User: How does this starting nanobody sit on its target, a DUF6438 domain-containing protein from Pontibacter?

Target: MGLSSCASKGVCQASGKSQPALPLLQFQKAPCYGACPAYEANIMQDGSITLISWGNIGIPENDTVQLCLPKQELQQLKTDLAALNYTSLVDAYLTQWTDRPSTYLTFYENGKVAKRVKHQEGGPASLVTFQQQLHEKLLKLVKQKTEQP

Nanobody: QVQLQESGGGLVQAGGSLRLSCATSTHLSRFAVVAWFRQAPGKEREFVAVLLRVTGGTDYANSVKNRFTISRDNAKNTVYLQMNSLKPEDTAVYYCAALRRILDYDDASTYDNWGQGTQVTVSS

In silico complex, binder last:
Amino acid sequence: MGLSSCASKGVCQASGKSQPALPLLQFQKAPCYGACPAYEANIMQDGSITLISWGNIGIPENDTVQLCLPKQELQQLKTDLAALNYTSLVDAYLTQWTDRPSTYLTFYENGKVAKRVKHQEGGPASLVTFQQQLHEKLLKLVKQKTEQP
Amino acid sequence: QVQLQESGGGLVQAGGSLRLSCATSTHLSRFAVVAWFRQAPGKEREFVAVLLRVTGGTDYANSVKNRFTISRDNAKNTVYLQMNSLKPEDTAVYYCAALRRILDYDDASTYDNWGQGTQVTVSS
């Protein structure tokens, strides 16, 4: 019970402090008609992640998991976010097909929403690549968390 | 069924302040968002402010930025809207709304949990 030590990985250490880190990014995959992965991931400046399942990700719907980005991966995410240059994005990249799944990115400055981008189709290739890579990374972290001995 | 109850409305002169409260019948941790909307006579409900529960992030309509502040007290299951530098155009019925999951948080049509509203009247 108390024999397993919690190895520190990066800066995502639970503490008794009442002041959490400021948010870095929110990433949401909306539910679709069918079995698509759906969830809300809330990524904080310190690399901590609160992920809420909306289904089809190997965690029961409405359950929450706490994940952590190691320091190197957090720094890469921050670099990729800066390169994305969210001020150049439009608020929505929509398809005319109303049943297409949506992906949302919420960008923060000082705890306030600075930009929110809804994406279904199109837009810069860098945006599409960022969303796909983040999705894959988040699912990998969920799988690792649920498969720990 | 979640119950939402607004309070704190009233009559105030331009330049004054009011604090609205939204008390919920259940713990705030059960909501993904808590938002304020307002409806002036003859107009549709318009977005005012939102609190994103998990991040603590906030967003505001442009017309109220830097004048209004949304906050929470988890021990009291209450969300507040501090309204400073009030203008006659802020006159409206103010509603709070909450949902366990929301994507388009500034769109009133996506909410199905509303309080009954509290009147705010700003005189010149």

Reply: It grips with CDR2 and CDR3, numbered here sequentially along the chain. In CDR2, Leu52, Val54 and Thr55 cover a patch around target Asn42 and Tyr108, while Thr58 pairs with the target's backbone. In CDR3, Leu103 nestles among target Gln28, Ala30, Trp54 and Tyr104, flanked by salt bridges from binder Arg101 and Asp104. All structures and binding effects here are computed, and none has been tested experimentally.

User: What does p.Thr55Ile + p.Thr58Ile do to the nanobody?

Reply: It is predicted to bind far more weakly than the start. Binder Thr55 hydrogen-bonds to target Tyr108, and Thr58 to the backbone of target Gly111 and Val113. Isoleucine replaces each hydroxyl with hydrocarbon bulk, but the variant has no reliable placement, so its contacts are unknown.

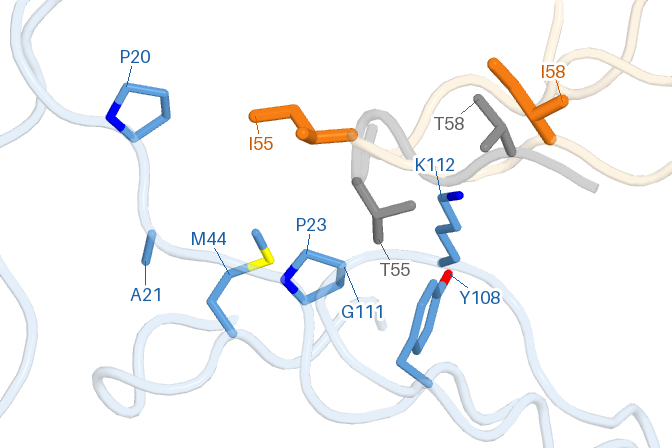
The swaps p.Thr55Ile + p.Thr58Ile, with old side chains gray, new ones orange, and target residues including Pro23, Tyr108 and Gly111 blue. Here and below, any dashes link polar atoms that lie close in one sampled model; some don't hold up in repeat predictions, and the text doesn't count them.

User: And p.Thr55Arg + p.Tyr105Val?

Reply: This pair is far inferior by the score, and its pose is uncertain. Arginine may be too long for the space binder Thr55 occupies beside target Pro23 and Asn42, while valine removes the ring resting on target Arg116.

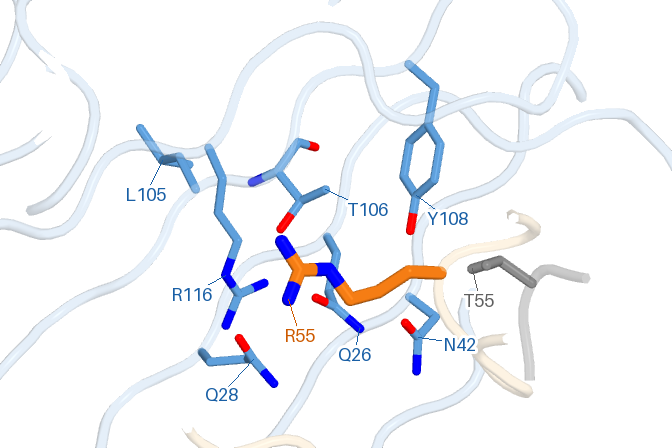
The swap p.Thr55Arg, overlaid on the earlier pose, with target Asn42 and Tyr108.

User: What about p.Thr55Ser + p.Asp59Tyr + p.Arg101Lys + p.Asp104Gly?

Reply: These are expected to reduce affinity sharply. Glycine cannot reproduce binder Asp104's salt bridge to target Lys118, and lysine may not match Arg101's fit against target Trp54, Glu61 and Asn62. No dependable complex emerges, and no single swap can be blamed.

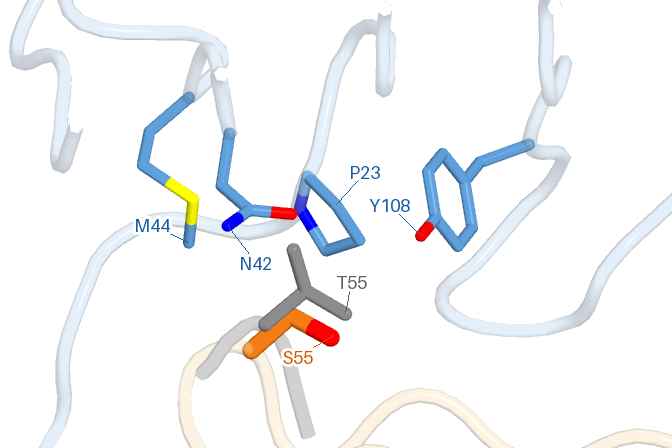
The swap p.Thr55Ser, overlaid on the earlier pose, with target Pro23, Asn42 and Tyr108.

User: How does p.Arg53Trp + p.Val54Asn + p.Leu103Phe + p.Asp112Tyr fare?

Reply: It is predicted to bind much worse. Binder Asn54 trades packing on target Asn42 and Thr50 for a hydrogen bond to Glu40. Binder Phe103 reaches target Pro31 but leaves Gln28 to binder Ile102, and Arg101 loses its bond to target Asn62. The larger ring may displace CDR3. Neither new aromatic at 53 or 112 engages the target steadily.

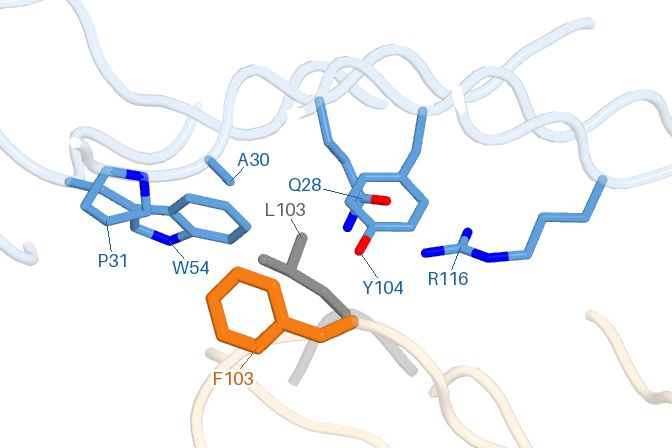
The swap p.Leu103Phe among target Gln28, Ala30, Pro31, Trp54 and Tyr104.

User: What happens with p.Gly57Ala + p.Asp59Pro?

Reply: The pair is computed to be strongly unfavorable. Binder Pro59 still touches target Val113, but Thr58 loses its backbone pairing with target Gly111 and Val113, and Leu52 leaves target Tyr108. Both swaps restrict the backbone, plausibly denying CDR2 the shape this pairing needs.

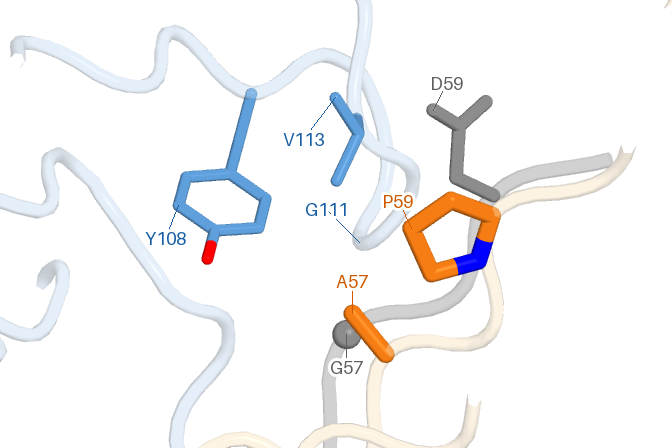
The swaps p.Gly57Ala + p.Asp59Pro beside target Tyr108, Gly111 and Val113.

User: And the round with p.Thr58Trp + p.Arg101Ala + p.Leu103Trp + p.Asp104Ile?

Reply: It is far inferior by the score, with no trustworthy pose. The swaps remove the charges that pair with target Glu61 and Lys118, and tryptophan may overfill the site binder Leu103 occupies.

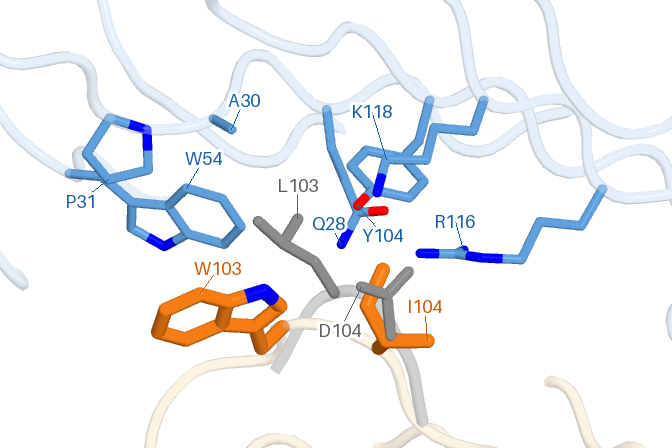
The swaps p.Leu103Trp + p.Asp104Ile, overlaid on the earlier pose, with target Trp54, Tyr104 and Lys118.

User: What does p.Thr55Ser + p.Ile102Pro give?

Reply: It is predicted to bind more tightly and becomes the running best. Binder Ser55 keeps contact with target Pro23 and Asn42 and still hydrogen-bonds to Tyr108, though it no longer packs against that ring. Where binder Ile102 only grazes target Gln28, Pro102 makes backbone hydrogen bonds to target Gln28 and Arg116. Proline may hold CDR3 in a suitable shape, but the swaps' contributions cannot be separated.

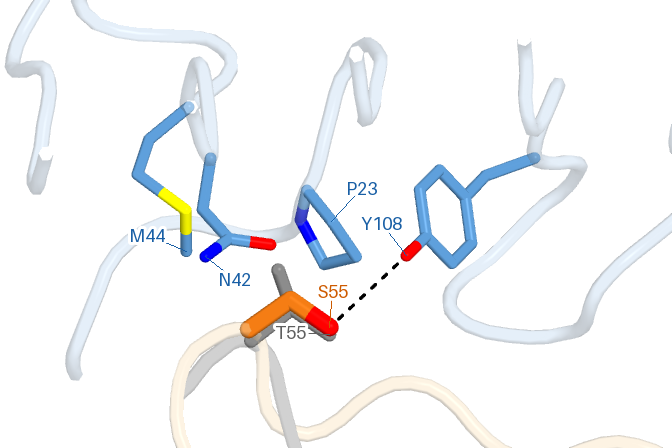
The swap p.Thr55Ser beside target Pro23, Asn42, Met44 and Tyr108.

User: From there, what about p.Ser55Trp + p.Asp59Arg + p.Arg101Glu + p.Tyr105Asn?

Reply: This set is expected to reduce affinity greatly. Its placement is unresolved, but glutamate at binder 101 could repel target Glu61, the arginine's partner. Tryptophan may also crowd the serine's niche by target Pro23 and Asn42.

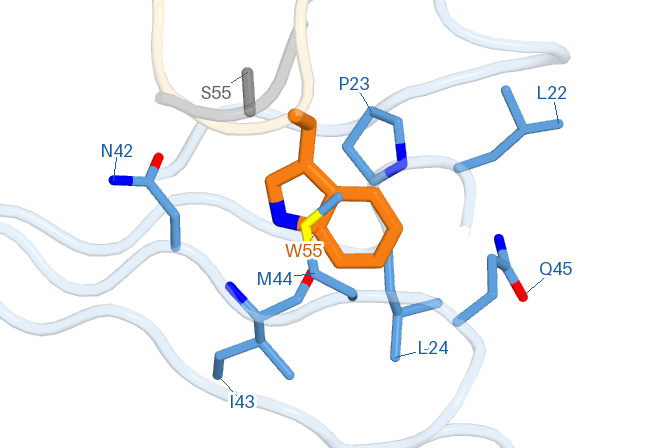
The swap p.Ser55Trp, overlaid on the earlier pose, with target Pro23, Asn42 and Met44.

User: And p.Leu52Phe + p.Val54Ala + p.Asp104Glu + p.Thr110Ser?

Reply: This is superior by the score, so all four swaps carry forward. Binder Phe52 lies against target Gln26 instead of Tyr108, and Ala54 keeps target Thr50 but releases Asn42. Binder Ser55 gains target Met44 and loses its bond to Tyr108. Binder Glu104 preserves the aspartate's contacts, and position 110 stays off the interface, so repacking of CDR2 is a plausible explanation.

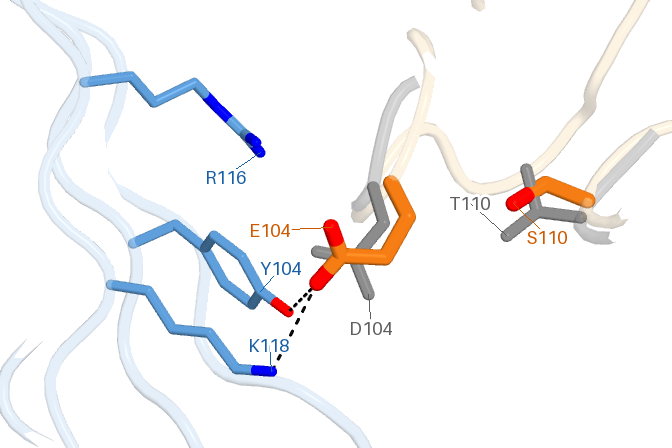
The swaps p.Asp104Glu + p.Thr110Ser with target Tyr104, Arg116 and Lys118.

User: How does p.Phe52Tyr + p.Ser55Lys + p.Glu104Tyr + p.Tyr105Phe compare?

Reply: It is predicted to bind far more weakly than the running best, and finds no convincing pose. Tyrosine at binder 104 cannot form the salt bridge to target Lys118, and lysine brings a long, charged chain to where serine meets target Pro23 and Met44. Either could contribute.

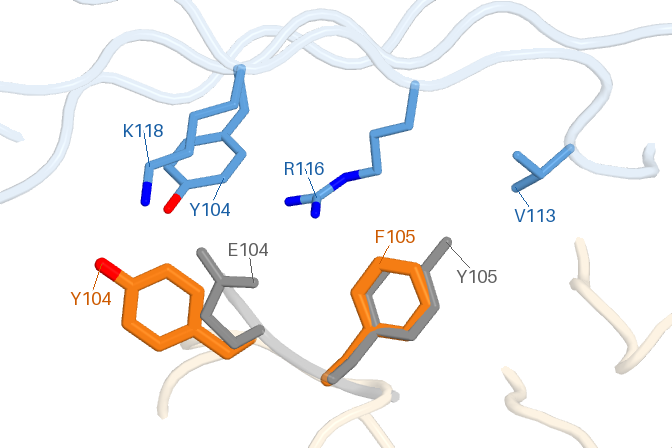
The swaps p.Glu104Tyr + p.Tyr105Phe, overlaid on the earlier pose, with target Tyr104, Arg116 and Lys118.

User: What about p.Ser55Tyr + p.Thr58Leu + p.Pro102Met + p.Tyr105Lys?

Reply: The combination is computed to be highly unfavorable. Its new contacts cannot be established, but it enlarges binder 55, removes proline's restraint, and puts a positive charge where Tyr105 meets the positive target Arg116.

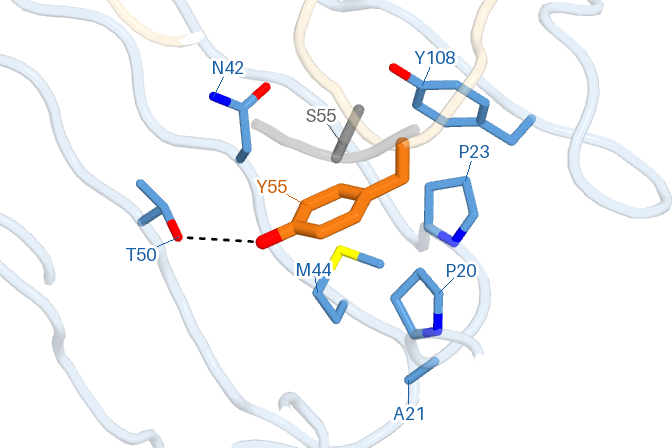
The swap p.Ser55Tyr with target Pro23, Asn42, Met44 and Tyr108.

User: And p.Arg30Asn + p.Arg100Lys?

Reply: It is about level by the score, so the running best stands. Binder 30 has no lasting target contact in either form, and position 100 merely goes from brushing target Asn62 to brushing Trp54. Both seem peripheral.

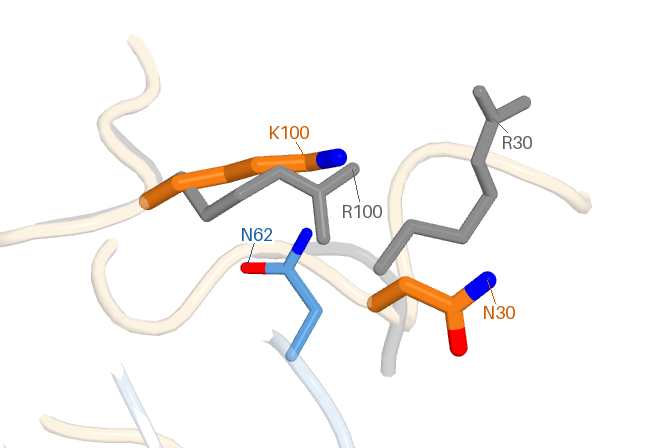
The swaps p.Arg30Asn + p.Arg100Lys with target Asn62.

User: What does p.Phe52Pro + p.Tyr105Ser do?

Reply: It is predicted to bind much worse, with no settled pose. The binder loses the rings that lean on target Gln26 and Arg116, and proline may also distort the strand leading into the CDR2 turn.

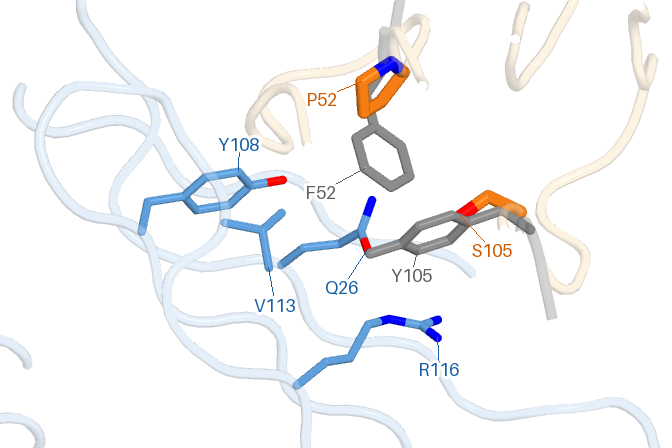
The swaps p.Phe52Pro + p.Tyr105Ser, overlaid on the earlier pose, with target Gln26, Tyr108 and Arg116.

User: How about p.Val34His + p.Phe52Leu + p.Ser55Thr + p.Pro102Ile?

Reply: This round is far inferior by the score. Binder Leu52 and Thr55 recover contacts with target Tyr108, but Ile102 loses the backbone bonds to target Gln28 and Arg116, and binder Tyr60 leaves target Lys112. Binder His34 makes no steady target contact, though it could disturb the nanobody's own packing, so the reversions may not be the whole cause.

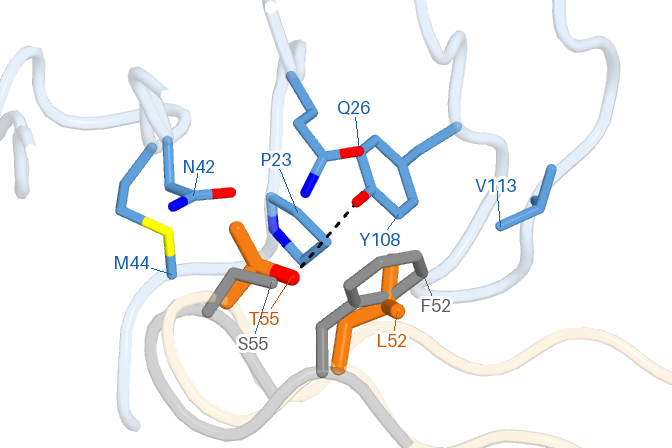
The swaps p.Phe52Leu + p.Ser55Thr with target Pro23, Gln26, Asn42 and Tyr108.

User: And p.Phe52Leu + p.Gly56Trp?

Reply: These are expected to reduce affinity substantially. Binder Gly56 only skims target Gly111, whereas Trp56 reaches target Asn42 and Met44 and bonds to Tyr108 through its backbone. However, binder Ser55 loses target Pro23 and Asn42, Ala54 loses target Thr50, and Leu52 gives up target Gln26 while hardly reaching Tyr108. The tryptophan seems to gain its place at its neighbors' expense.

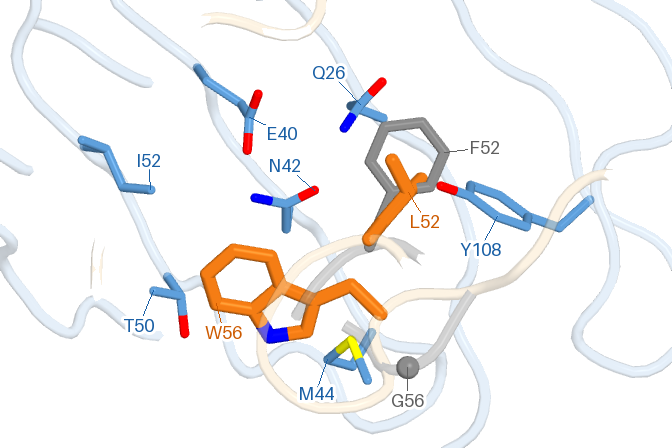
The swaps p.Phe52Leu + p.Gly56Trp with target Gln26, Asn42, Met44 and Tyr108.

User: What comes of p.Phe52Ser + p.Ser55Pro + p.Leu103Ser + p.Tyr105Gly?

Reply: It is computed to be very unfavorable, and cannot be placed with confidence. Both binder loops lose packing surface, including the leucine that meets target Trp54 and Tyr104. A small, polar serine is probably a poor substitute against those rings.

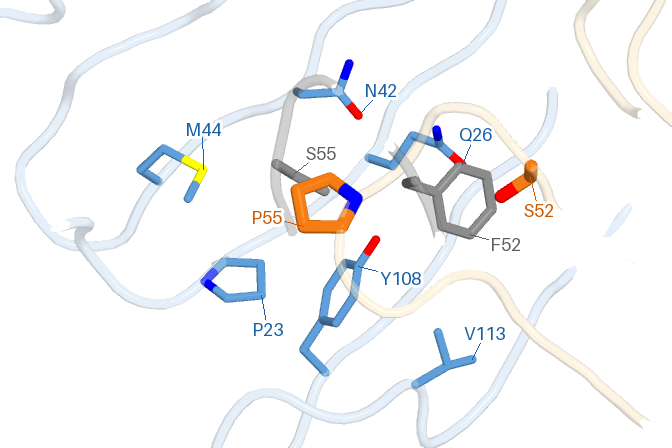
The swaps p.Phe52Ser + p.Ser55Pro, overlaid on the earlier pose, with target Pro23, Gln26 and Tyr108.

User: What about p.Ala32Gly + p.Val33Ala + p.Arg53Thr + p.Glu104Asp?

Reply: It is predicted to bind better and becomes the running best. Binder Asp104 keeps the hydrogen bond to target Tyr104 but loses the packing there and the salt bridge to Lys118. Binder Phe52 shifts from target Gln26 to Tyr108, and Ala54 leaves target Thr50. Positions 32, 33 and 53 have no stable target contact before or after. The contacts do not explain this gain.

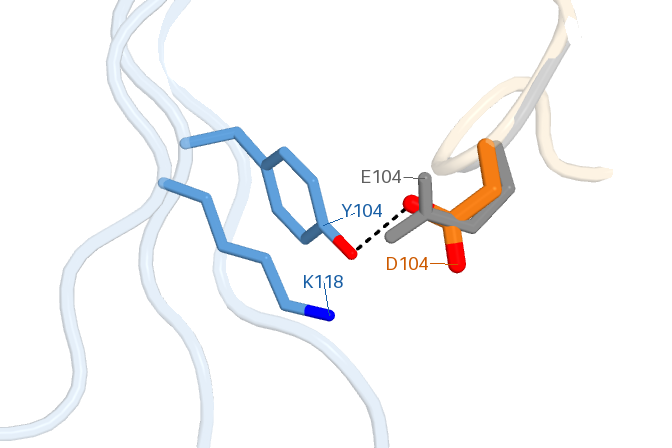
The swap p.Glu104Asp beside target Tyr104 and Lys118.

User: And p.Ser55Thr + p.Pro102Ile?

Reply: It is predicted to bind more weakly, so serine and proline stay. Binder Thr55 touches the same target residues as serine, and Ile102 here keeps the backbone bonds to target Gln28 and Arg116, so those bonds do not require proline. Elsewhere, binder Tyr60 loses target Lys112 and Leu103 loses target Gln28, suggesting that serine and proline together help seat the wider interface.

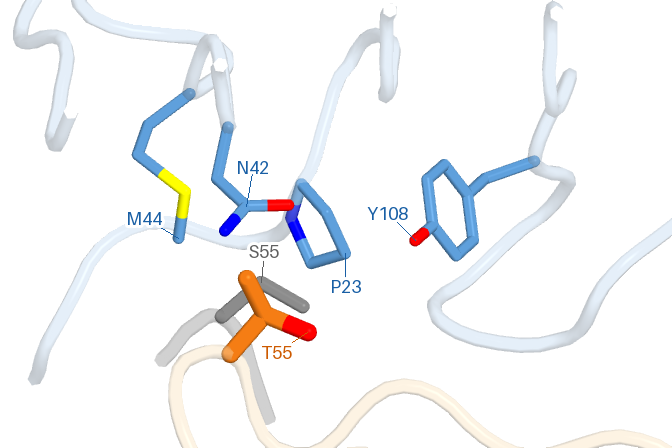
The swap p.Ser55Thr beside target Pro23, Asn42, Met44 and Tyr108.

User: Which design is best overall?

Reply: It carries p.Ala32Gly + p.Val33Ala + p.Leu52Phe + p.Arg53Thr + p.Val54Ala + p.Thr55Ser + p.Ile102Pro + p.Thr110Ser. It is predicted to bind far better than the start, with a confidently modeled interface.

Sequence: QVQLQESGGGLVQAGGSLRLSCATSTHLSRFGAVAWFRQAPGKEREFVAVLFTASGGTDYANSVKNRFTISRDNAKNTVYLQMNSLKPEDTAVYYCAALRRPLDYDDASSYDNWGQGTQVTVSS

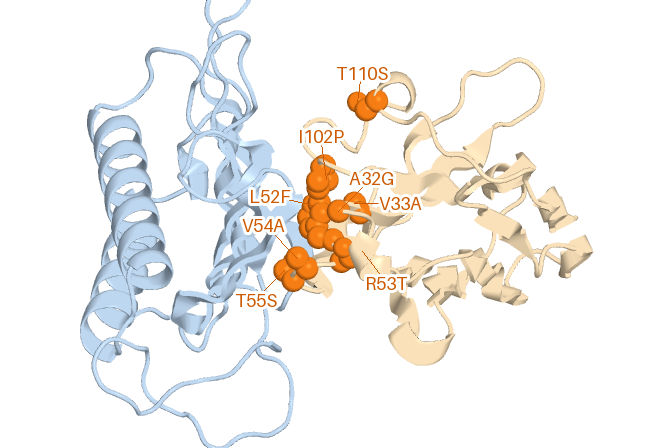
The whole final complex, with the target pale blue, the binder pale orange, and side chains that differ from the start as orange spheres.

User: What does this target want from a binder?

Reply: In CDR2, the predictions favor a small serine at 55 against target Pro23, Asn42 and Met44, phenylalanine at 52 by target Tyr108, and a backbone that lets Thr58 pair with target Gly111 and Val113. Binder Asp59 and framework Tyr60 extend that contact over target Val113 and Lys112.

In CDR3, they favor a positive Arg101 facing target Trp54 and Glu61, a rigid Pro102 in combination with Ser55, and an aliphatic Leu103 against target Trp54 and Tyr104. An acidic residue at binder 104 hydrogen-bonds to target Tyr104, its salt bridge apparently dispensable, and the ring of binder Tyr105 covers target Arg116.

They disfavor designs with bulk at binder 55 or 56, a stiffened backbone around 58, aromatics at 103, lost charges at 101 or 104, or a replaced Tyr105. Every swap comes in combination with others, so each preference for an individual position remains an inference.